User: How can a small helical binder grip a surface that mixes greasy side chains with charges of both signs? The target is a LytR/AlgR family response regulator transcription factor from unclassified Lentimicrobium.

Target sequence: MKKKIKAWLIDDESDAQALVKKILVENYKEIELLGTSINIDDAFLQIKKYKPNLVFLDINLPRGSGINLLERFPIRKFEVIVISGFPENKNKLARFRDIPFLQKPYSIEDLKQLTDKALENLNKDLHKVHRYDSV

Starting 88-residue minibinder: SREERLRREIERAAERLKERLRRLLAENGIGEDSEIGEEKYRLIESMEPDLDSPFRVIASMKSVSDEVMEQMADLALDYVLEVNRLRQ

Predicted complex (target, then binder):
């Protein structure tokens, strides 16, 4: 039995959710999308409960920024791919180090490139711990 | 009012979290008067009763092991769960 990489998706737009889900289902048998969240409060609790290995995170969320979600993990044990329609948000990721940024709109290949990199990292060290620089 | 009682309950929960964080530092040999402890205790005191401040305070603590930081994050999670229950 192959071990599946558990993923979680955080995006408040249903069309954006559907696109990521479609790309993952069509290209990644080794990834299981466990669920989705539309805000950071739910996402925080679900990540603590289900402990995904990989998180797709839209920074632009109602009632807060996806940056605030990342801040709630002073010890982070999952890979993150940030997705945003606003290129200036990339600068907000500097203190988290090594978080890939995917600008909307994106191609299937753009998402696959970042997803392949995240899977490579997980294959090397599934239990890698990430800390960030507080501002 | 009901809103004032909720705010006070949340503030009390935050004060309990601060106490638990101070105790955790002390149990790990990080004293308030020590060189590495002085700033950490000051950061805890500065903590606000919202849902994000505790995690920023915890993340700001340098020279803390991954294990201790994870324990602090678990205490902050307990605080979030308590606030969520109070707001139901």
């Amino acid at each position: 039995m192959k071990k599946k990489i558990k993923a979680w998706l955080i995006d408040d737009e249903s069309d954006a959710q559907a696109l990521v889900k479609k790309i993952l289902v069509e290209n990644y048998k080794e990834i299981e999308l466990l669920g989705t969240s539309i805000n950071i409060d739910d996402a925080f609790l679900q990540i603590k409960k289900y402990k995904p290995n990989l998180v797709f995170l839209d920074i632009n969320l109602p009632r807060g920024s996806g940056i605030n979600l990342l801040e709630r993990f002073p010890i982070r044990k999952f890979e993150v791919i940030v997705i945003s329609g606003f290129p200036e948000n990339k600068n907000k990721l500097a203190r988290f180090r090594d978080i890939p940024f995917l600008q909307k709109p994106y191609s299937i290949e753009d998402l696959k490139q970042l997803t392949d990199k995240a899977l490579e990292n997980l294959n090397k060290d599934l239990h890698k711990v990430h800390r960030y620089d507080s501002v | 009012s009901r809103e004032e009682r909720l705010r006070r309950e949340i503030e009390r929960a935050a004060e309990r979290l601060k106490e638990r964080l101070r105790r955790l530092l002390a149990e790990n040999g990080i004293g308030e008067d020590s060189e590495i402890g002085e700033e950490k205790y000051r950061l805890i005191e500065s903590m606000e009763p919202d849902l994000d401040s505790p995690f920023r305070v915890i993340a700001s603590m340098k020279s803390v092991s991954d294990e201790v930081m994870e324990q602090m994050a678990d205490l902050a999670l307990d605080y979030v769960l308590e606030v969520n229950r109070l707001r139901q």

Reply: It has to cover nonpolar groups without stranding charged ones away from water. The target offers F44, L45, P74 and I75 amid K48, E71, R72, K77 and R131, and the binder meets them with helices 3 and 4 and the connecting loop. All structures and outcomes here are computed, and none has been tested experimentally. Each step edits the binder and is compared with the incumbent, the best design so far.

User: What does E70A in helix 4 do?

Reply: Computed binding goes down sharply. E70 forms a salt bridge with target K77, whereas alanine only grazes target I75. That charge pair appears important, and the starting design remains the incumbent.

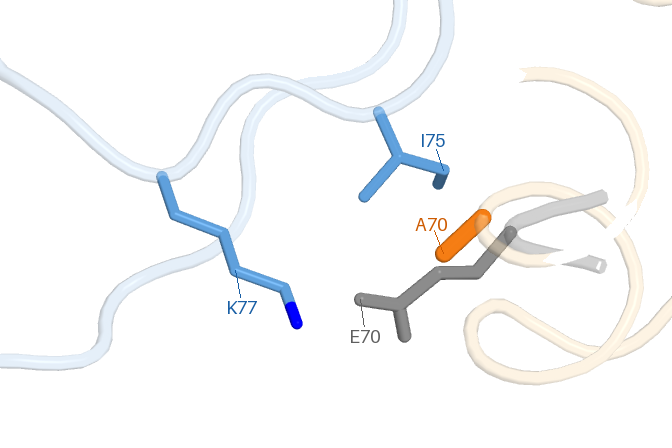
E70A beside target I75 and K77, with the old side chain gray, the new one orange and target residues blue. Each close-up shows one of several predicted models, with close polar atoms joined by dashes; the text counts only contacts that most of the models share.

User: And R56L, in helix 3?

Reply: Computed binding is essentially unchanged, so the edit is not kept. Arginine both rests against target E71 and pairs with its charge. Leucine retains only the packing, which suggests this salt bridge is dispensable.

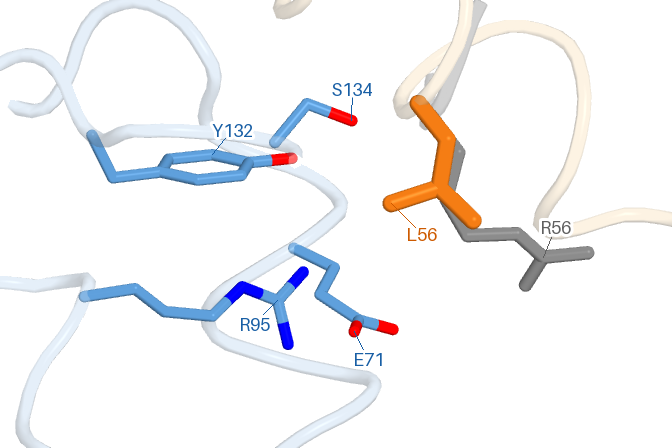
R56L with target E71, R95, Y132 and S134.

User: How does M69I in helix 4 fare?

Reply: It is computed to be neutral. Methionine lies against target P74, I75 and R131. The shorter isoleucine loses P74, while binder M61 gains a backbone hydrogen bond to target R131. These changes may offset each other, and M69 stays.

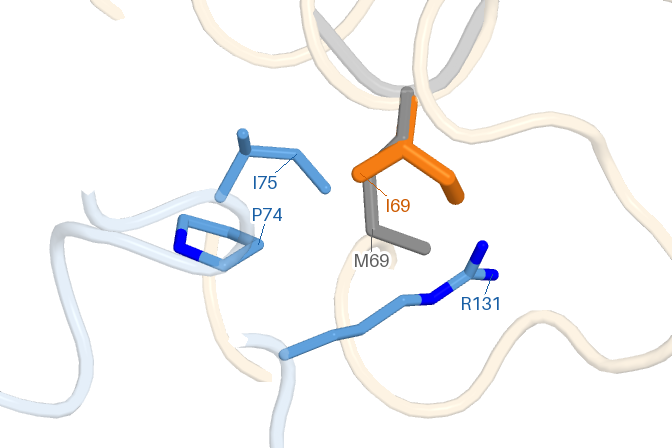
M69I with target P74, I75 and R131.

User: What about D52G in helix 3?

Reply: The edit is computed to be favorable. Aspartate forms a salt bridge with target R72, and glycine has no lasting target contact, so the contacts don't explain the gain. Perhaps the pair fails to repay the cost of shedding water, or glycine eases the local backbone. D52G joins the incumbent.

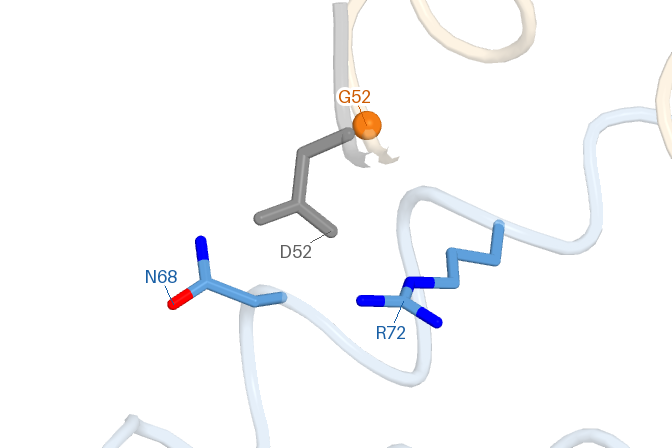
D52G with target N68 and R72.

User: What happens with L77E in helix 4?

Reply: Computed binding holds level. Leucine sits against target F44 and K48, and glutamate keeps those contacts while adding a salt bridge to K48. The charge pair may merely compensate for placing a carboxylate beside an aromatic ring. L77 is retained.

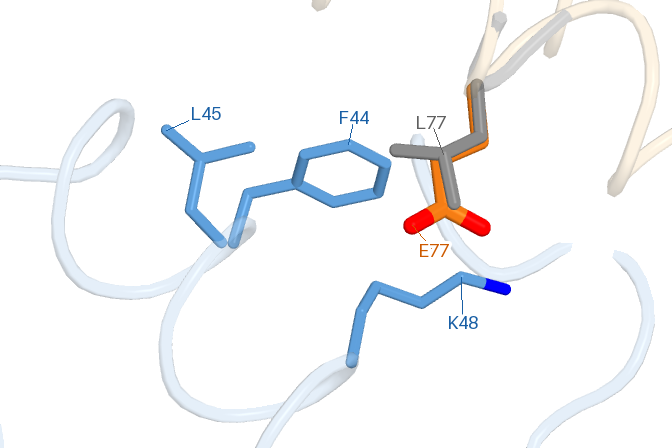
L77E with target F44, L45 and K48.

User: F55Y adds a hydroxyl in helix 3. What follows?

Reply: It is computed to be strongly unfavorable. Tyrosine touches target F44, R72 and P74 just as phenylalanine does, but binder L77 loses contact with target K48. The hydroxyl may fit poorly in this largely nonpolar spot and nudge the helices out of place. F55 stays.

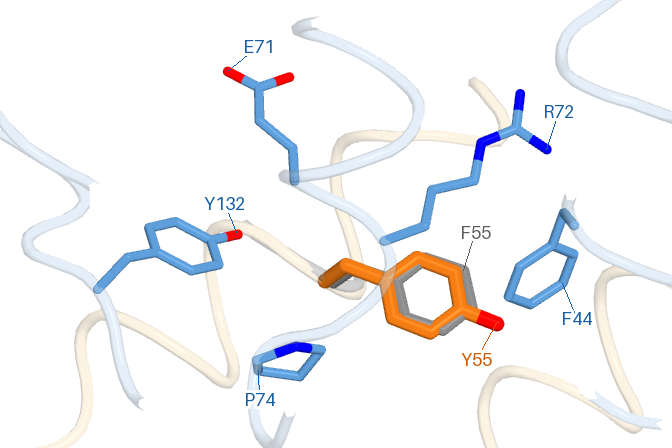
F55Y with target F44, E71, R72, P74 and Y132.

User: Does Q71E in helix 4 matter?

Reply: Computed binding hardly moves. Neither side chain has a persistent target contact, so the added charge presumably faces water. The incumbent is unchanged.

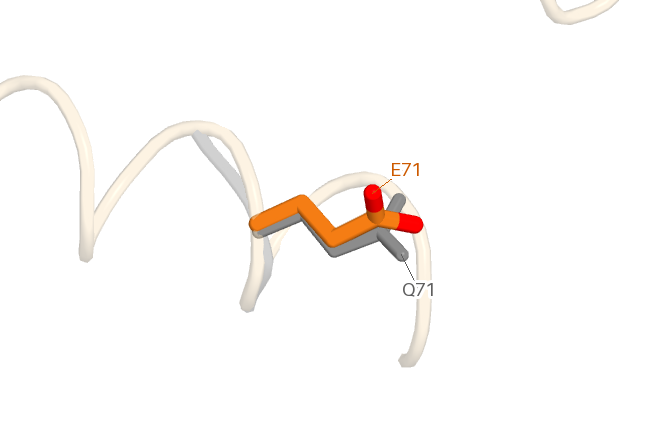
Q71E, with no target residue near enough to draw.

User: What does R56I give?

Reply: This is computed to be neutral, and it is not adopted. Like leucine, isoleucine gives up the salt bridge but still leans on target E71. Again, packing seems sufficient here.

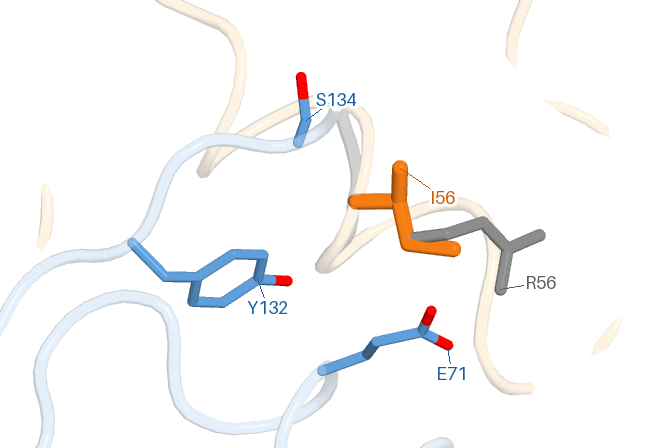
R56I with target E71, Y132 and S134.

User: How about F55H?

Reply: Computed binding goes down steeply, and the binder has no reliable predicted placement, so no new contacts can be described. Histidine's smaller, more polar ring is probably a poor substitute against target F44, R72 and P74. The incumbent keeps phenylalanine.

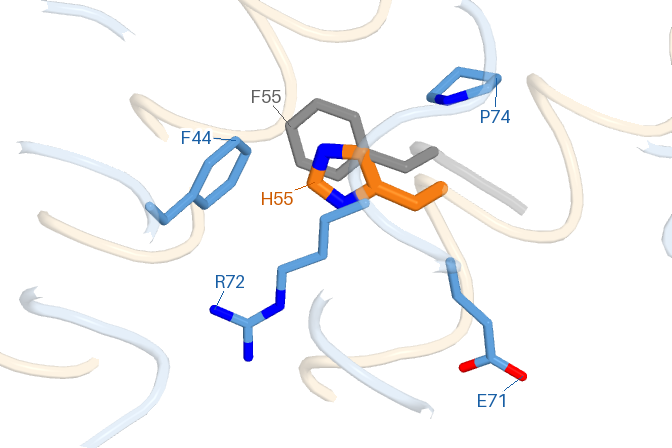
F55H with target F44, E71, R72 and P74.

User: And A59F, also in helix 3?

Reply: The edit is computed to be highly unfavorable. Alanine nestles against target P74 and Y132, while the phenylalanine variant has no dependable docked arrangement. A large ring likely cannot fit where the two proteins approach so closely. A59 remains.

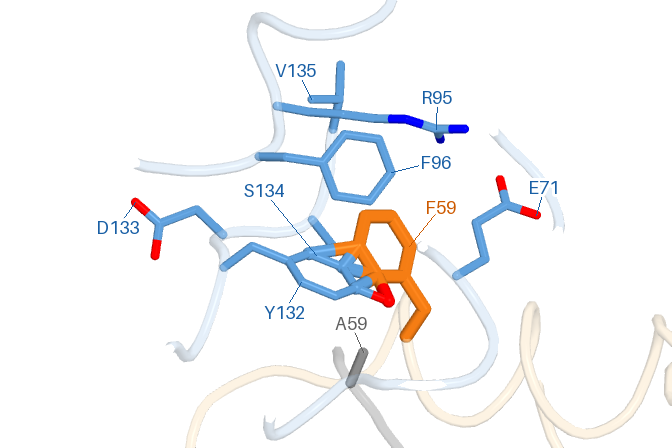
A59F with target E71, R95, F96, Y132 and S134.

User: What comes of N84L in helix 4?

Reply: Computed binding goes up. Asparagine only brushes target L45, whereas leucine settles against both L45 and target D41. A nonpolar side chain plausibly extends the greasy contact begun by binder V80 and L81. The incumbent now carries D52G and N84L.

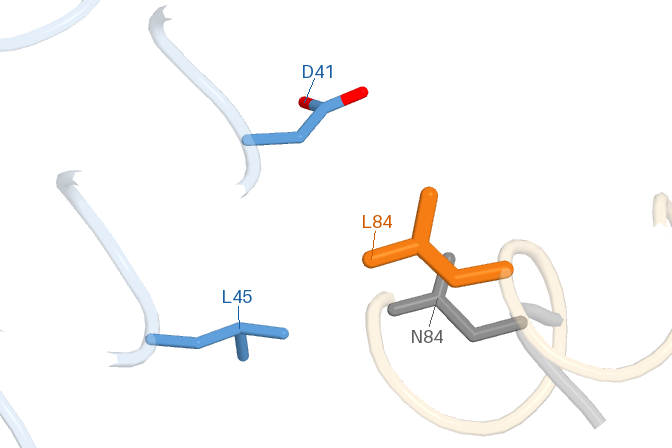
N84L with target D41 and L45.

User: What is the result of A73D, in the same helix?

Reply: It is computed to be very unfavorable and is dropped. Alanine makes light contact with target P74, and with aspartate the model cannot place the binder with confidence. A larger, charged group may be crowded and cut off from water here.

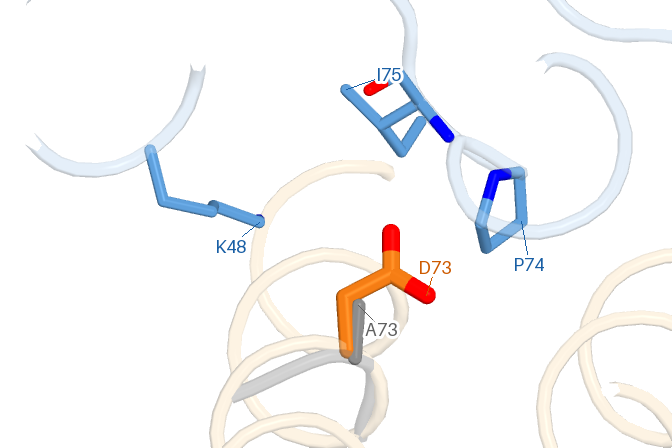
A73D laid onto the earlier design's pose, with target K48, P74 and I75.

User: How does F55E turn out?

Reply: Computed binding goes down heavily, leaving no trustworthy pose. Glutamate could in principle pair with target R72, but it removes the ring that meets target F44 and P74. All three replacements are more polar than phenylalanine, which suggests a need for a nonpolar ring. F55 is kept.

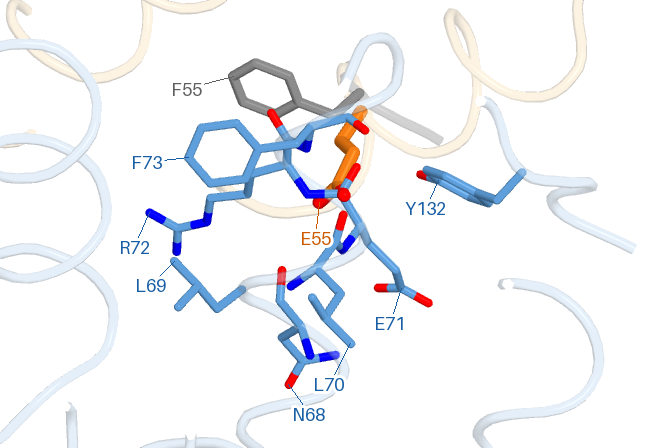
F55E laid onto the earlier design's pose, with target residues including E71, R72, F73 and Y132.

User: What about A73G?

Reply: The edit is computed to be unfavorable, though less so than aspartate. The slight touch on target P74 disappears, and binder L84 loses target L45, although binder S60 gains a hydrogen bond to target S134. Glycine may loosen helix 4, while alanine supports it and takes little room. A73 stays.

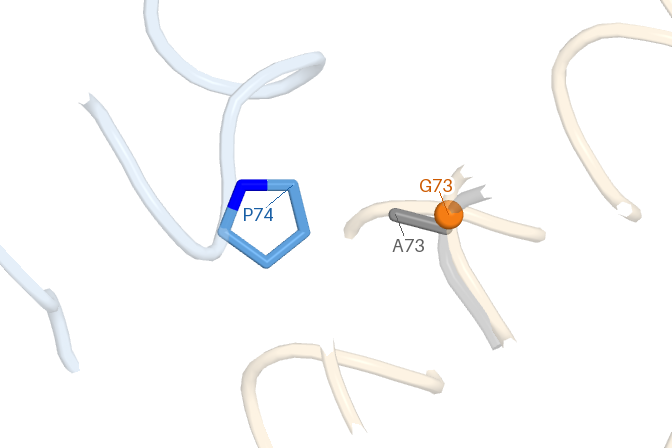
A73G with target P74.

User: What does L81F do in helix 4?

Reply: Computed binding goes down. Both side chains lie against target L45, so the contacts offer no clear cause. The rigid ring may simply fit less well than leucine, which is retained.

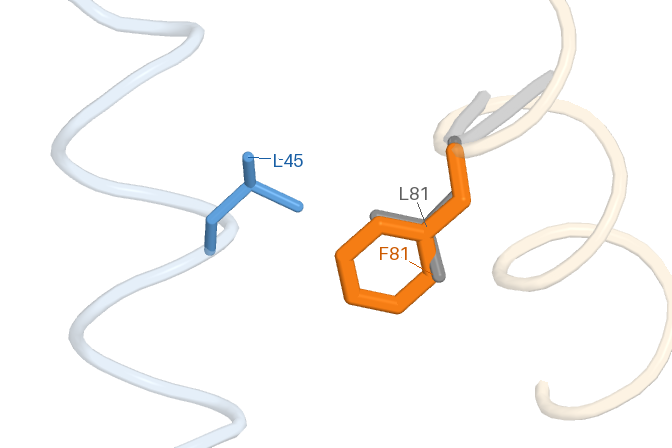
L81F with target L45.

User: And K40M, in helix 2?

Reply: This edit is computed to be favorable. Neither lysine nor methionine holds a contact with the target, but binder K62, in the loop, gains a backbone hydrogen bond to target R131. The effect is presumably indirect, perhaps through the packing of the binder's own helices. K40M joins D52G and N84L in the incumbent.

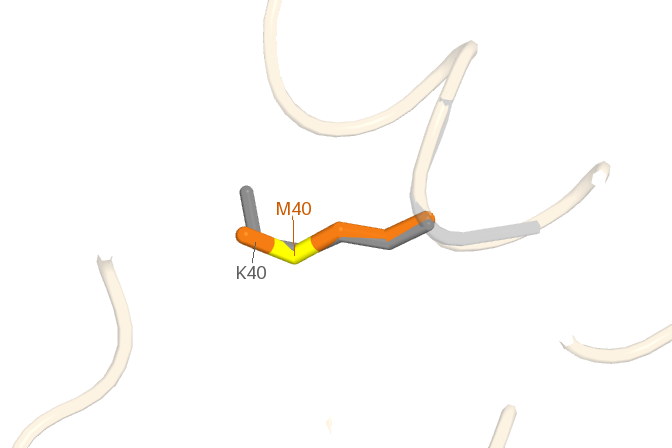
K40M, with no target residue within drawing range.

User: How does A59I compare?

Reply: Computed binding goes down, though less than with phenylalanine. Isoleucine keeps target P74 and Y132, reaches target E71 and adds a backbone hydrogen bond to target S134. However, binder S65 loses its backbone hydrogen bond to target R131. Extra bulk seems to shift the neighboring loop, so alanine stays.

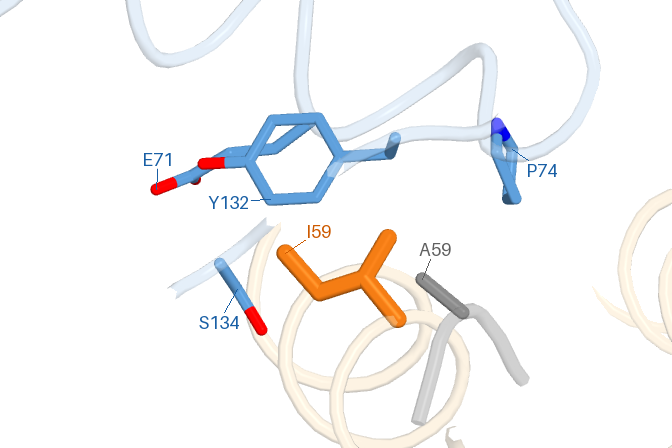
A59I with target E71, P74, Y132 and S134.

User: What about L51M, in the loop before helix 3?

Reply: It is computed to be neutral and is left out. Leucine and methionine both just skim target D41 and R72, so this peripheral position seems to tolerate either.

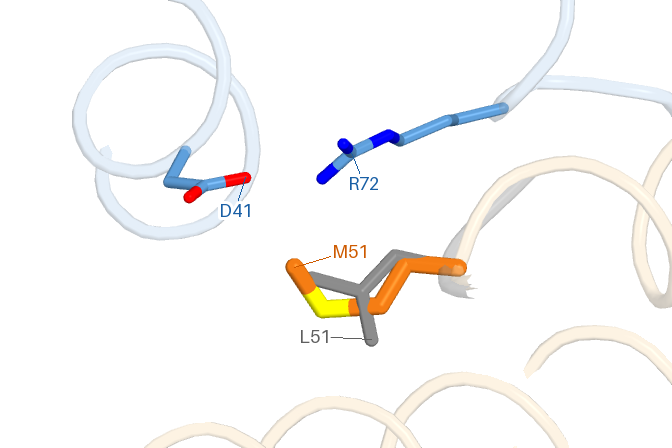
L51M with target D41 and R72.

User: And R56V?

Reply: Computed binding goes down drastically, and the binder's placement becomes uncertain. Losing the salt bridge cannot be the whole reason, since leucine and isoleucine lose it harmlessly. Valine may be too short to reach target E71, and it is a relatively poor helix former, though neither explanation is established. R56 stays.

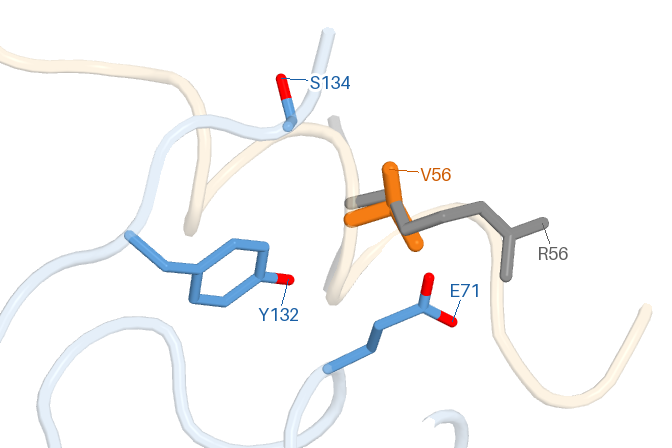
R56V laid onto the earlier design's pose, with target E71, Y132 and S134.

User: Which design is best overall?

Reply: The incumbent with K40M, D52G and N84L. Its computed binding is far above that of the start, and its interface is predicted with confidence.

Final sequence: SREERLRREIERAAERLKERLRRLLAENGIGEDSEIGEEMYRLIESMEPDLGSPFRVIASMKSVSDEVMEQMADLALDYVLEVLRLRQ

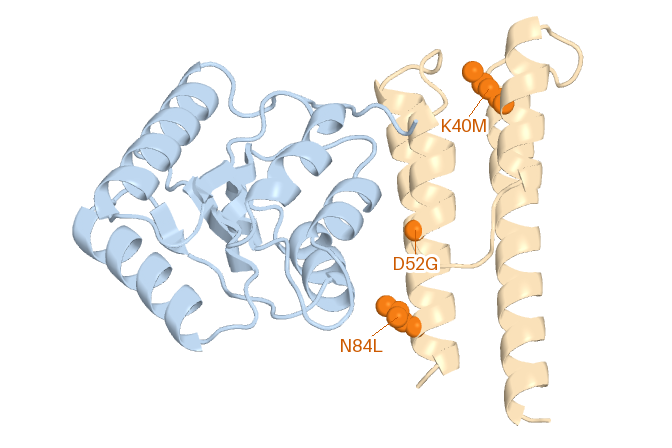
The final complex, with the target pale blue, the binder pale orange and side chains that differ from the start as orange spheres.

User: So what does this target want from a binder?

Reply: The predictions favor a close-fitting nonpolar center. Binder F55 meets target F44, R72 and P74, while I58, A59 and M69 gather around target P74. Along helix 4, L77, V80 and L81 cover target F44 and L45. Leucine is preferred to asparagine at binder position 84, although its contacts are not among the steady ones in the final complex.

Around that center, binder E70 pairs with target K77, and the predictions favor keeping that acid. Binder D66 pairs with target R131, and K62 with target D133, while K62, V64 and S65 make backbone hydrogen bonds to R131. These contacts are not tested by direct edits. Other salt bridges seem to matter less: binder position 52 does better as glycine, glutamate at 77 adds nothing, and 56 accepts arginine, leucine or isoleucine. Away from the interface, methionine is favored over lysine at 40.

In the binder, the predictions argue against more polar side chains at 55, extra bulk at 59, aspartate or glycine in place of A73, phenylalanine at 81 and valine at 56.